The target was a DUF1737 domain-containing protein from Sarumanvirus.

Target sequence: MKRVAIDYLVLGEHGQSLSEFERVVLKHLLRGYELVGGPWHDPQRGCMRQAVVEYQDSEPATQHVQD

Starting nanobody, numbered sequentially along the chain: QVQLVESGGGLVQPGGSLRLSCAASGSIYSNTRRGWYRQAPGKQRELVAHITSDGTIYYADSVKGRFTISRDNAKNTVYLQMNSLKPEDTAVYYCNERVRDSRLLSLNPDDNGDSWGQGTQVTVSS

Predicted complex (target, then binder):
């Protein structure tokens, strides 16, 4: 089963408290996103950032035709 | 809650075209991802295409070049133009909406923030 990235986000907004940022990350994990690396501080925007990705399994390799 | 209503499914011959529509009503959100999933008999549901409010688009490899997703913001409607249809495209097509505004996301693990339409059948057969 091959995993295909179908969505990618960099979370974090100016003005978020740390607890707001943590909740946003948790909500995305609960929606099936996965972390990409650890969080970082973005000094230009003054906020924390976290990359997340969503995958979908590609067509099973053993079935090439859908009837 | 947003209500999603699909339309435009039907029976077509191979090589034919259909346009699916997904109209949203009720709670209209400004930062969303709306897309089409399909499920063929005996297969898992798969993402076909999605579009975000800022215009970012994804297509599955199996439909790229044949299907086009688009959005009419005035009508709160997303379309899927399906050209060069093949028997392998036969499936029930579901509209999905995912809210992307982090302030509206729930921490409840049973509520992933997605809304689904009831599905529309597309059958490609000679």

All structures and effects on binding described here were computed, not measured.

The first round introduced R103W in CDR3 of the binder, where the arginine had no lasting contact with the target. The modelled interface improved, and the variant became the parent, the design against which the next mutation was judged. The tryptophan lay against target G15, Q16 and E20, and binder S102 gained a hydrogen bond to target Q16. The broad, flat ring probably covered this loop and the adjoining helix better than a flexible arginine.

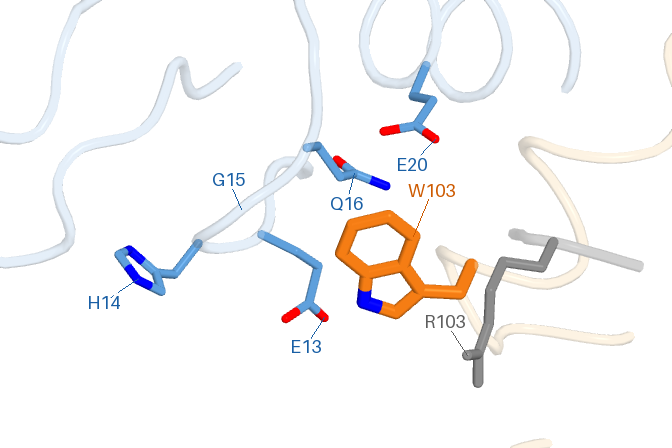
R103W beside target E13, H14, G15, Q16 and E20, with the old side chain in gray, the new one in orange and target residues in blue. Dashes in these pictures mark polar contacts in a single prediction; the description keeps to bonds found in a majority of the models.

Round 2 tested H50V in CDR2, replacing a histidine that hydrogen-bonded to the backbone of target I6 and rested against D7. The variant underperformed in silico and was dropped. Valine made no consistent contact, and framework residue L47 lost its hold on target I6 and Q56. The histidine's hydrogen bond, which a valine side chain cannot form, may have steadied the binder along this strand.

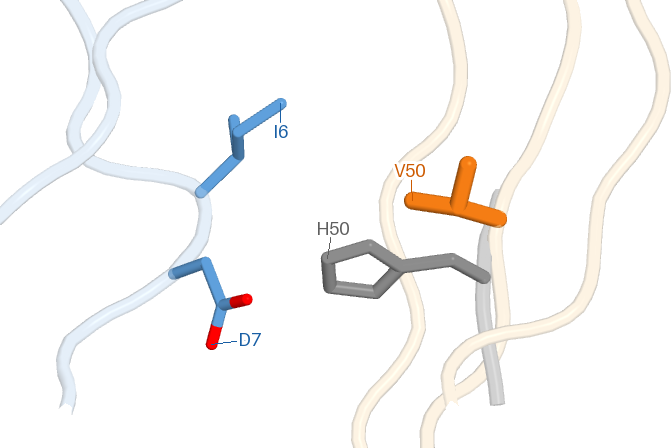
H50V with target I6 and D7.

In round 3, P109M replaced a CDR3 proline that only grazed target K27. The mutation was predicted to be advantageous and was kept. Methionine made similarly little contact, although binder N112 now leaned on target R31. Direct contacts hardly explained the gain; removing the proline may have let the loop settle differently.

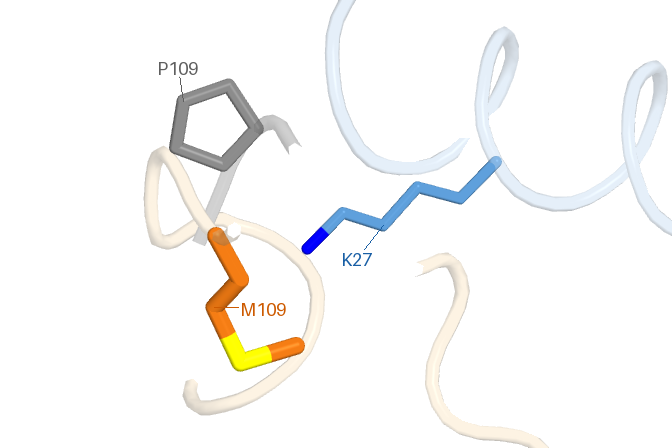
P109M with target K27.

Round 4 combined Y58F+L107K. The CDR2 tyrosine lay against target I6, while the CDR3 leucine brushed target R23 and K27. The pair outperformed the parent in silico, and both mutations were carried forward. Phenylalanine preserved the contact with I6, whereas lysine had no stable partner. An exposed position may have suited lysine better than leucine, but this round could not separate the two effects.

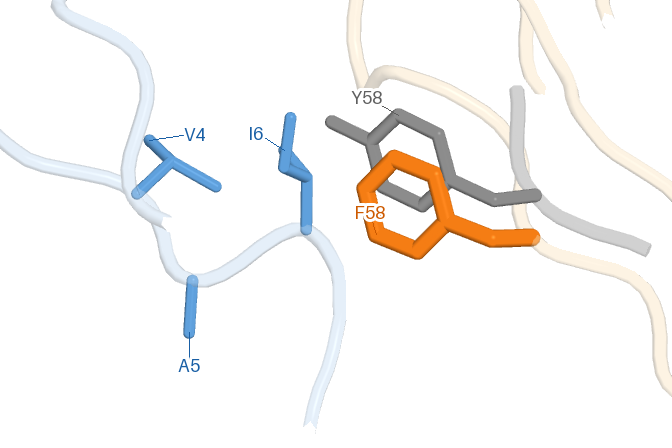
Y58F with target V4, A5 and I6.

Round 5 made two CDR3 mutations, R98I+L105F. The arginine formed a salt bridge with target E54, hydrogen-bonded to Y33 and lay against R31 despite their like charges; the leucine rested on target K27 and R31. The modelled interface deteriorated sharply, and the parent was retained. Isoleucine kept only the R31 contact, while phenylalanine held the leucine's partners and added a backbone hydrogen bond to K27. Losing the arginine's polar bonds was a plausible cause, though the bulkier ring may also have contributed.

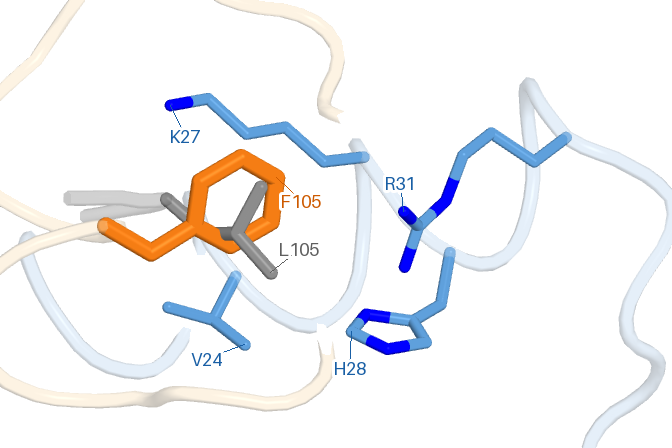
L105F with target V24, K27, H28 and R31.

S102E+D114L followed in round 6, also in CDR3. The serine hydrogen-bonded to target Q16 through both side chain and backbone, and the aspartate made only glancing contact with target R31. The pair was predicted to be severely damaging and was discarded. The variant could not be placed reliably on the target, so no new contacts could be assigned. Glutamate may have been repelled by target E13, or leucine may have removed a useful negative charge near R31.

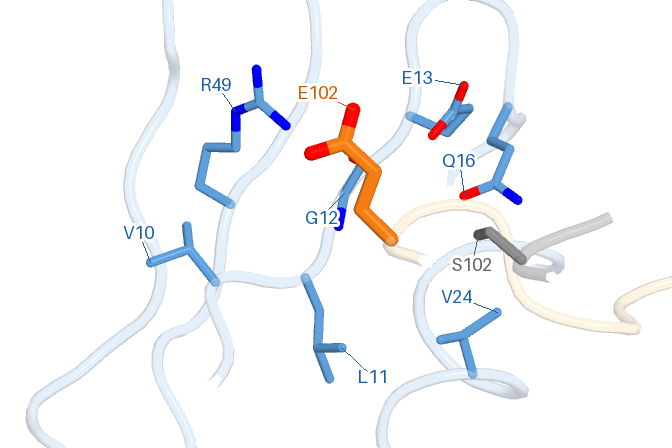
S102E, with the variant laid onto the parent's pose, among target V10, L11, G12, E13, Q16, V24 and R49.

Round 7 examined L105D alone, at the leucine lying across target K27 and R31. This mutation was expected to reduce affinity greatly and was not adopted. Aspartate formed a salt bridge with R31 and still contacted K27, but binder V99 and M109 lost their backbone hydrogen bonds to R31 and K27, respectively. Lysine and arginine have long hydrocarbon stems, and covering these apparently mattered more than pairing with their charged tips.

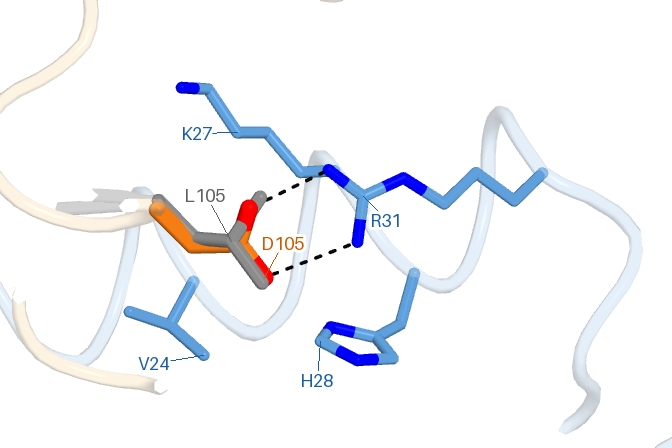
L105D with target V24, K27, H28 and R31.

In round 8, S102P replaced the CDR3 serine that hydrogen-bonded to target Q16. The modelled interface improved, and this variant became the parent. Proline retained the backbone bond to Q16 and nestled against target E13, while binder S106 gained its own hydrogen bond to Q16. The serine hydroxyl thus seemed dispensable, and the proline ring may have fixed the loop in a suitable shape.

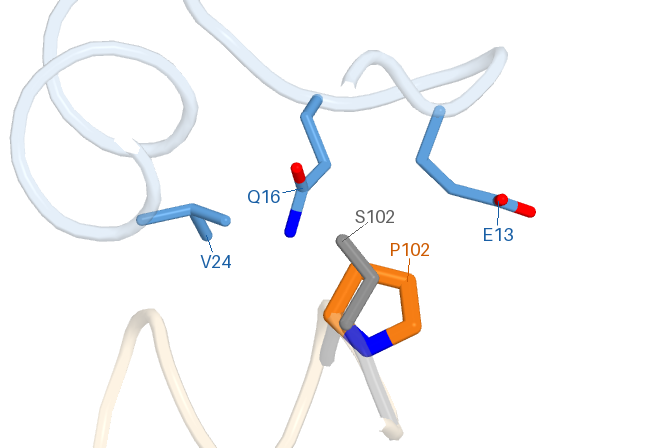
S102P with target E13, Q16 and V24.

Round 9 tried L105V, again at the leucine contacting target K27 and R31. The variant underperformed by a wide margin in silico and was set aside. Valine reached the same residues, but binder S106 lost target Q16 and E20, and binder R98 lost its hydrogen bond to target Y33. Hydrophobicity alone seemed insufficient: leucine's length and shape may have been needed to seat the surrounding loop.

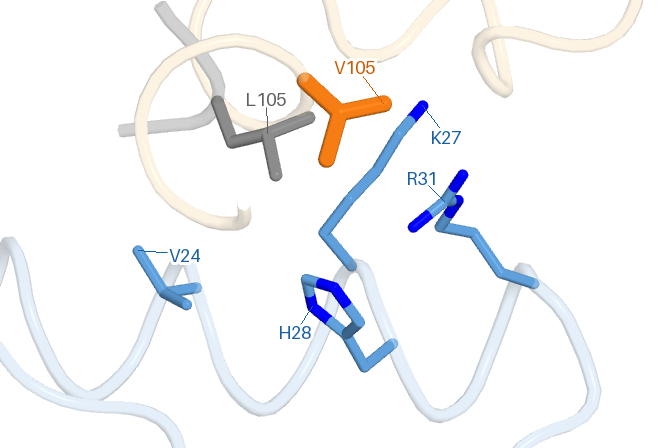
L105V with target V24, K27, H28 and R31.

Round 10 paired R98L+V99P in CDR3. The arginine engaged target R31, Y33 and E54, and the valine's backbone hydrogen-bonded to R31. The combination was predicted to be damaging, leaving the parent unchanged. Proline kept the backbone bond, but leucine retained only the contact with R31. As with isoleucine, the missing bonds to Y33 and E54 offered the likeliest explanation, although neither arginine substitution was tested alone.

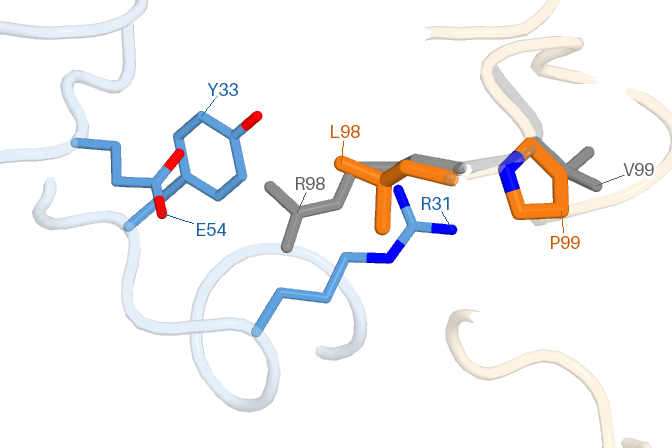
R98L+V99P with target R31, Y33 and E54.

In round 11, R33H altered the binder's CDR1 arginine, which formed salt bridges with target D7 and E54. The variant fell far below the parent in silico and was rejected. No dependable binding arrangement emerged. Histidine is shorter and mostly uncharged at neutral pH, so it probably could not bridge these acidic strand residues.

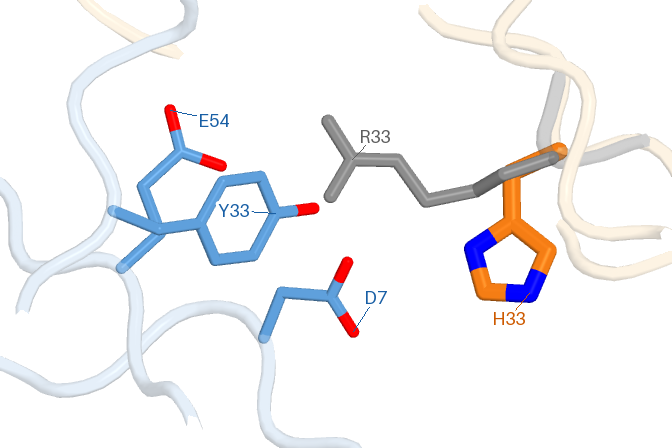
R33H with target D7, Y33 and E54.

Round 12 introduced W103N, replacing the tryptophan that now covered target E13, G15 and Q16. The modelled interface deteriorated, so tryptophan stayed. The binder shifted on the target, and asparagine hydrogen-bonded to target E13 and the backbone of G12, while binder P102 lost its contacts with E13 and Q16. The new polar bonds apparently did not compensate for the lost aromatic surface.

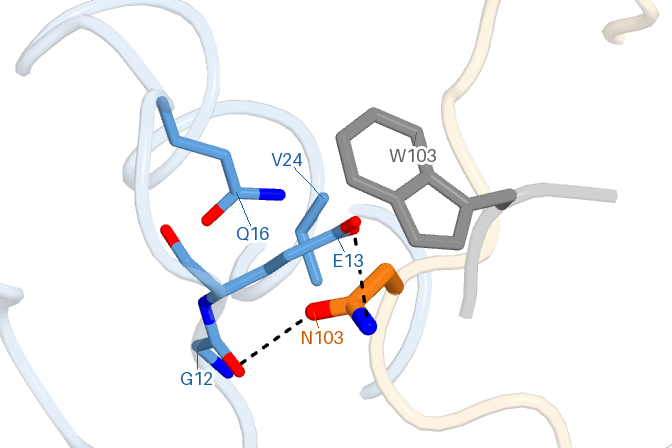
W103N, with the parent laid onto the variant's pose, beside target G12, E13, Q16 and V24.

Round 13 tested V99P+D111G in CDR3, where the valine and aspartate made backbone hydrogen bonds to target R31 and K27, respectively. Together they were expected to enhance affinity, and both entered the parent. Proline preserved the bond to R31, while glycine only skimmed target K27 and L30. Elsewhere, binder R100 settled against target L9, M109 against K27, and binder D114 formed a salt bridge with R31. Stiffening one part of the loop and freeing another may have improved its fit, but neither mutation could be credited alone.

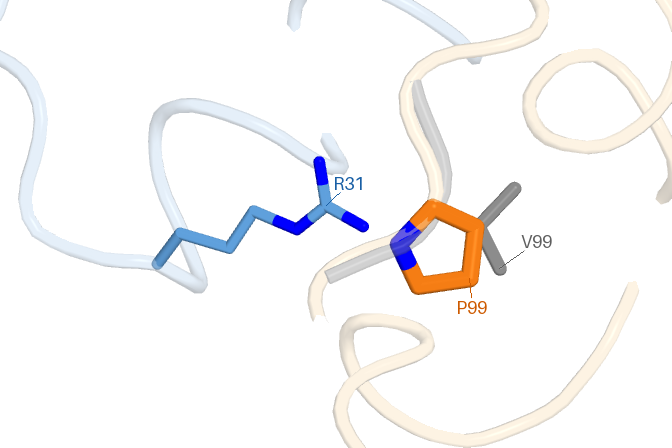
V99P with target R31.

T52S+F58Y, both in CDR2, made up round 14. The threonine had no persistent target contact, and the phenylalanine lay against target I6. The pair was predicted to be tolerated, without clear benefit, and was not kept. Serine remained unengaged and tyrosine still met I6, suggesting that the ring mattered at position 58 and its hydroxyl did not.

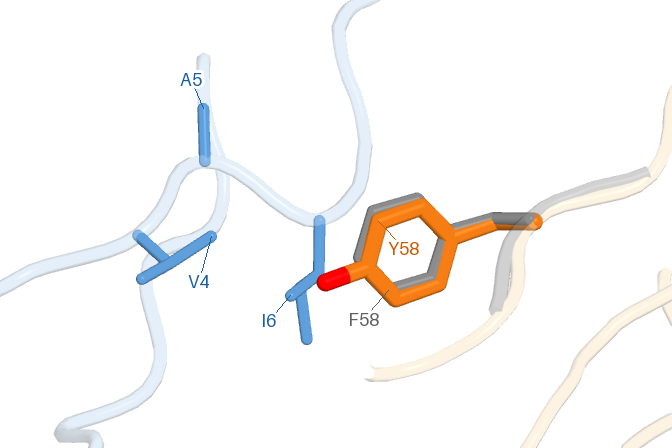
F58Y with target V4, A5 and I6.

Round 15 took T52S by itself, at the same non-contacting threonine. The modelled interface was essentially unchanged, and the parent stood. Serine likewise found no partner. This implied that F58Y had also been roughly neutral and, indirectly, that L107K may have supplied the gain in round 4.

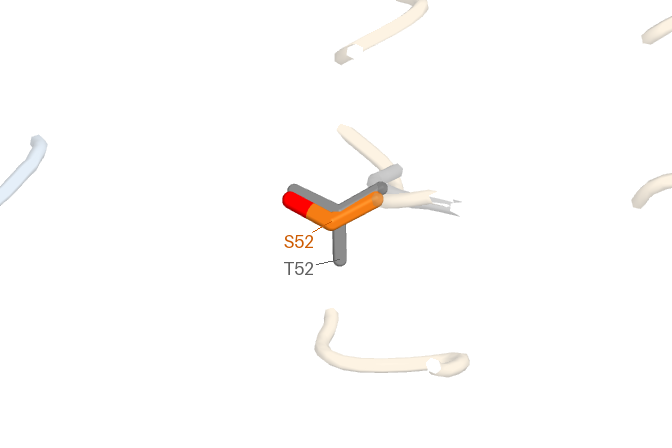
T52S, with no target residue near enough to be drawn.

In round 16, K107I replaced the CDR3 lysine at the fringe of target R23 and K27. The mutation was predicted to be strongly damaging and was not retained. Isoleucine made the same faint contacts, which left the loss unexplained. One possibility, consistent with the earlier replacement of leucine, was that this position disfavored hydrophobic side chains.

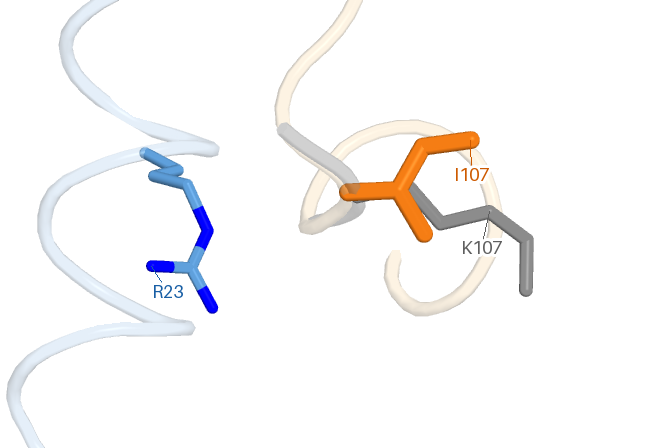
K107I with target R23.

Round 17 tested W103S, at the tryptophan spanning target E13, G15 and Q16. The modelled interface deteriorated markedly, and the parent was kept. Serine had no sustained contact, binder P102 lost its backbone bond to target Q16, and binder L105 and M109 no longer rested on target K27. Since arginine and asparagine had also fared worse, the large ring probably anchored this stretch of CDR3.

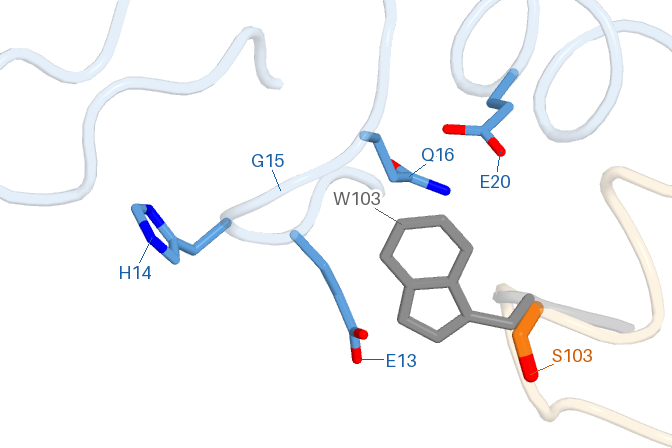
W103S with target E13, H14, G15, Q16 and E20.

The best design overall was the round 13 variant, carrying Y58F+V99P+S102P+R103W+L107K+P109M+D111G. It far outperformed the starting nanobody in silico, and its interface was predicted with confidence.

Final sequence: QVQLVESGGGLVQPGGSLRLSCAASGSIYSNTRRGWYRQAPGKQRELVAHITSDGTIFYADSVKGRFTISRDNAKNTVYLQMNSLKPEDTAVYYCNERPRDPWLLSKNMDGNGDSWGQGTQVTVSS

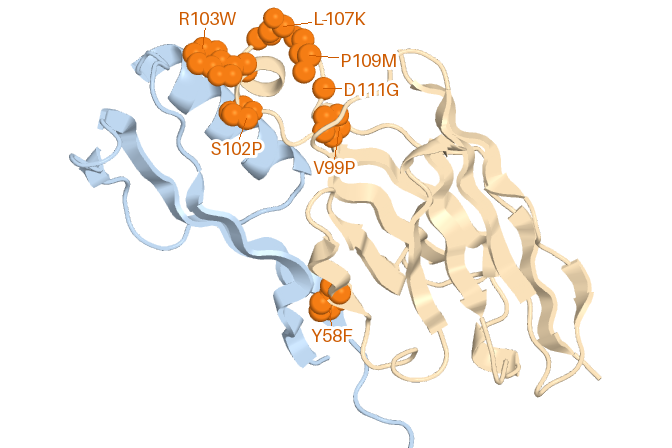
The whole final complex, with the target in pale blue, the binder in pale orange and side chains that differ from the start as orange spheres.

The predictions favored a binder that engaged the target's strands, helix and adjoining loop together. On the strands, target D7 and E54 called for long, positively charged side chains, supplied by binder R33 and R98, both of which also hydrogen-bonded to target Y33. Target I6 was served by a backbone-directed hydrogen bond from binder H50 and by nonpolar contact from L47 and an aromatic ring at 58. On the helix, the stems of target K27 and R31 favored leucine at binder position 105, supported by backbone hydrogen bonds from P99, M109 and N112 and a salt bridge from D114. The target loop from E13 to Q16 favored a large aromatic residue at binder position 103, with proline beside it at 102.

The predictions argued against giving up the binder's arginines at 33 and 98 or its histidine at 50, shortening or charging L105, placing small polar residues at 103, and replacing K107 with a hydrophobic residue. An added salt bridge or hydrogen bond did not rescue the modelled interface when it came at the expense of a well-fitted nonpolar side chain.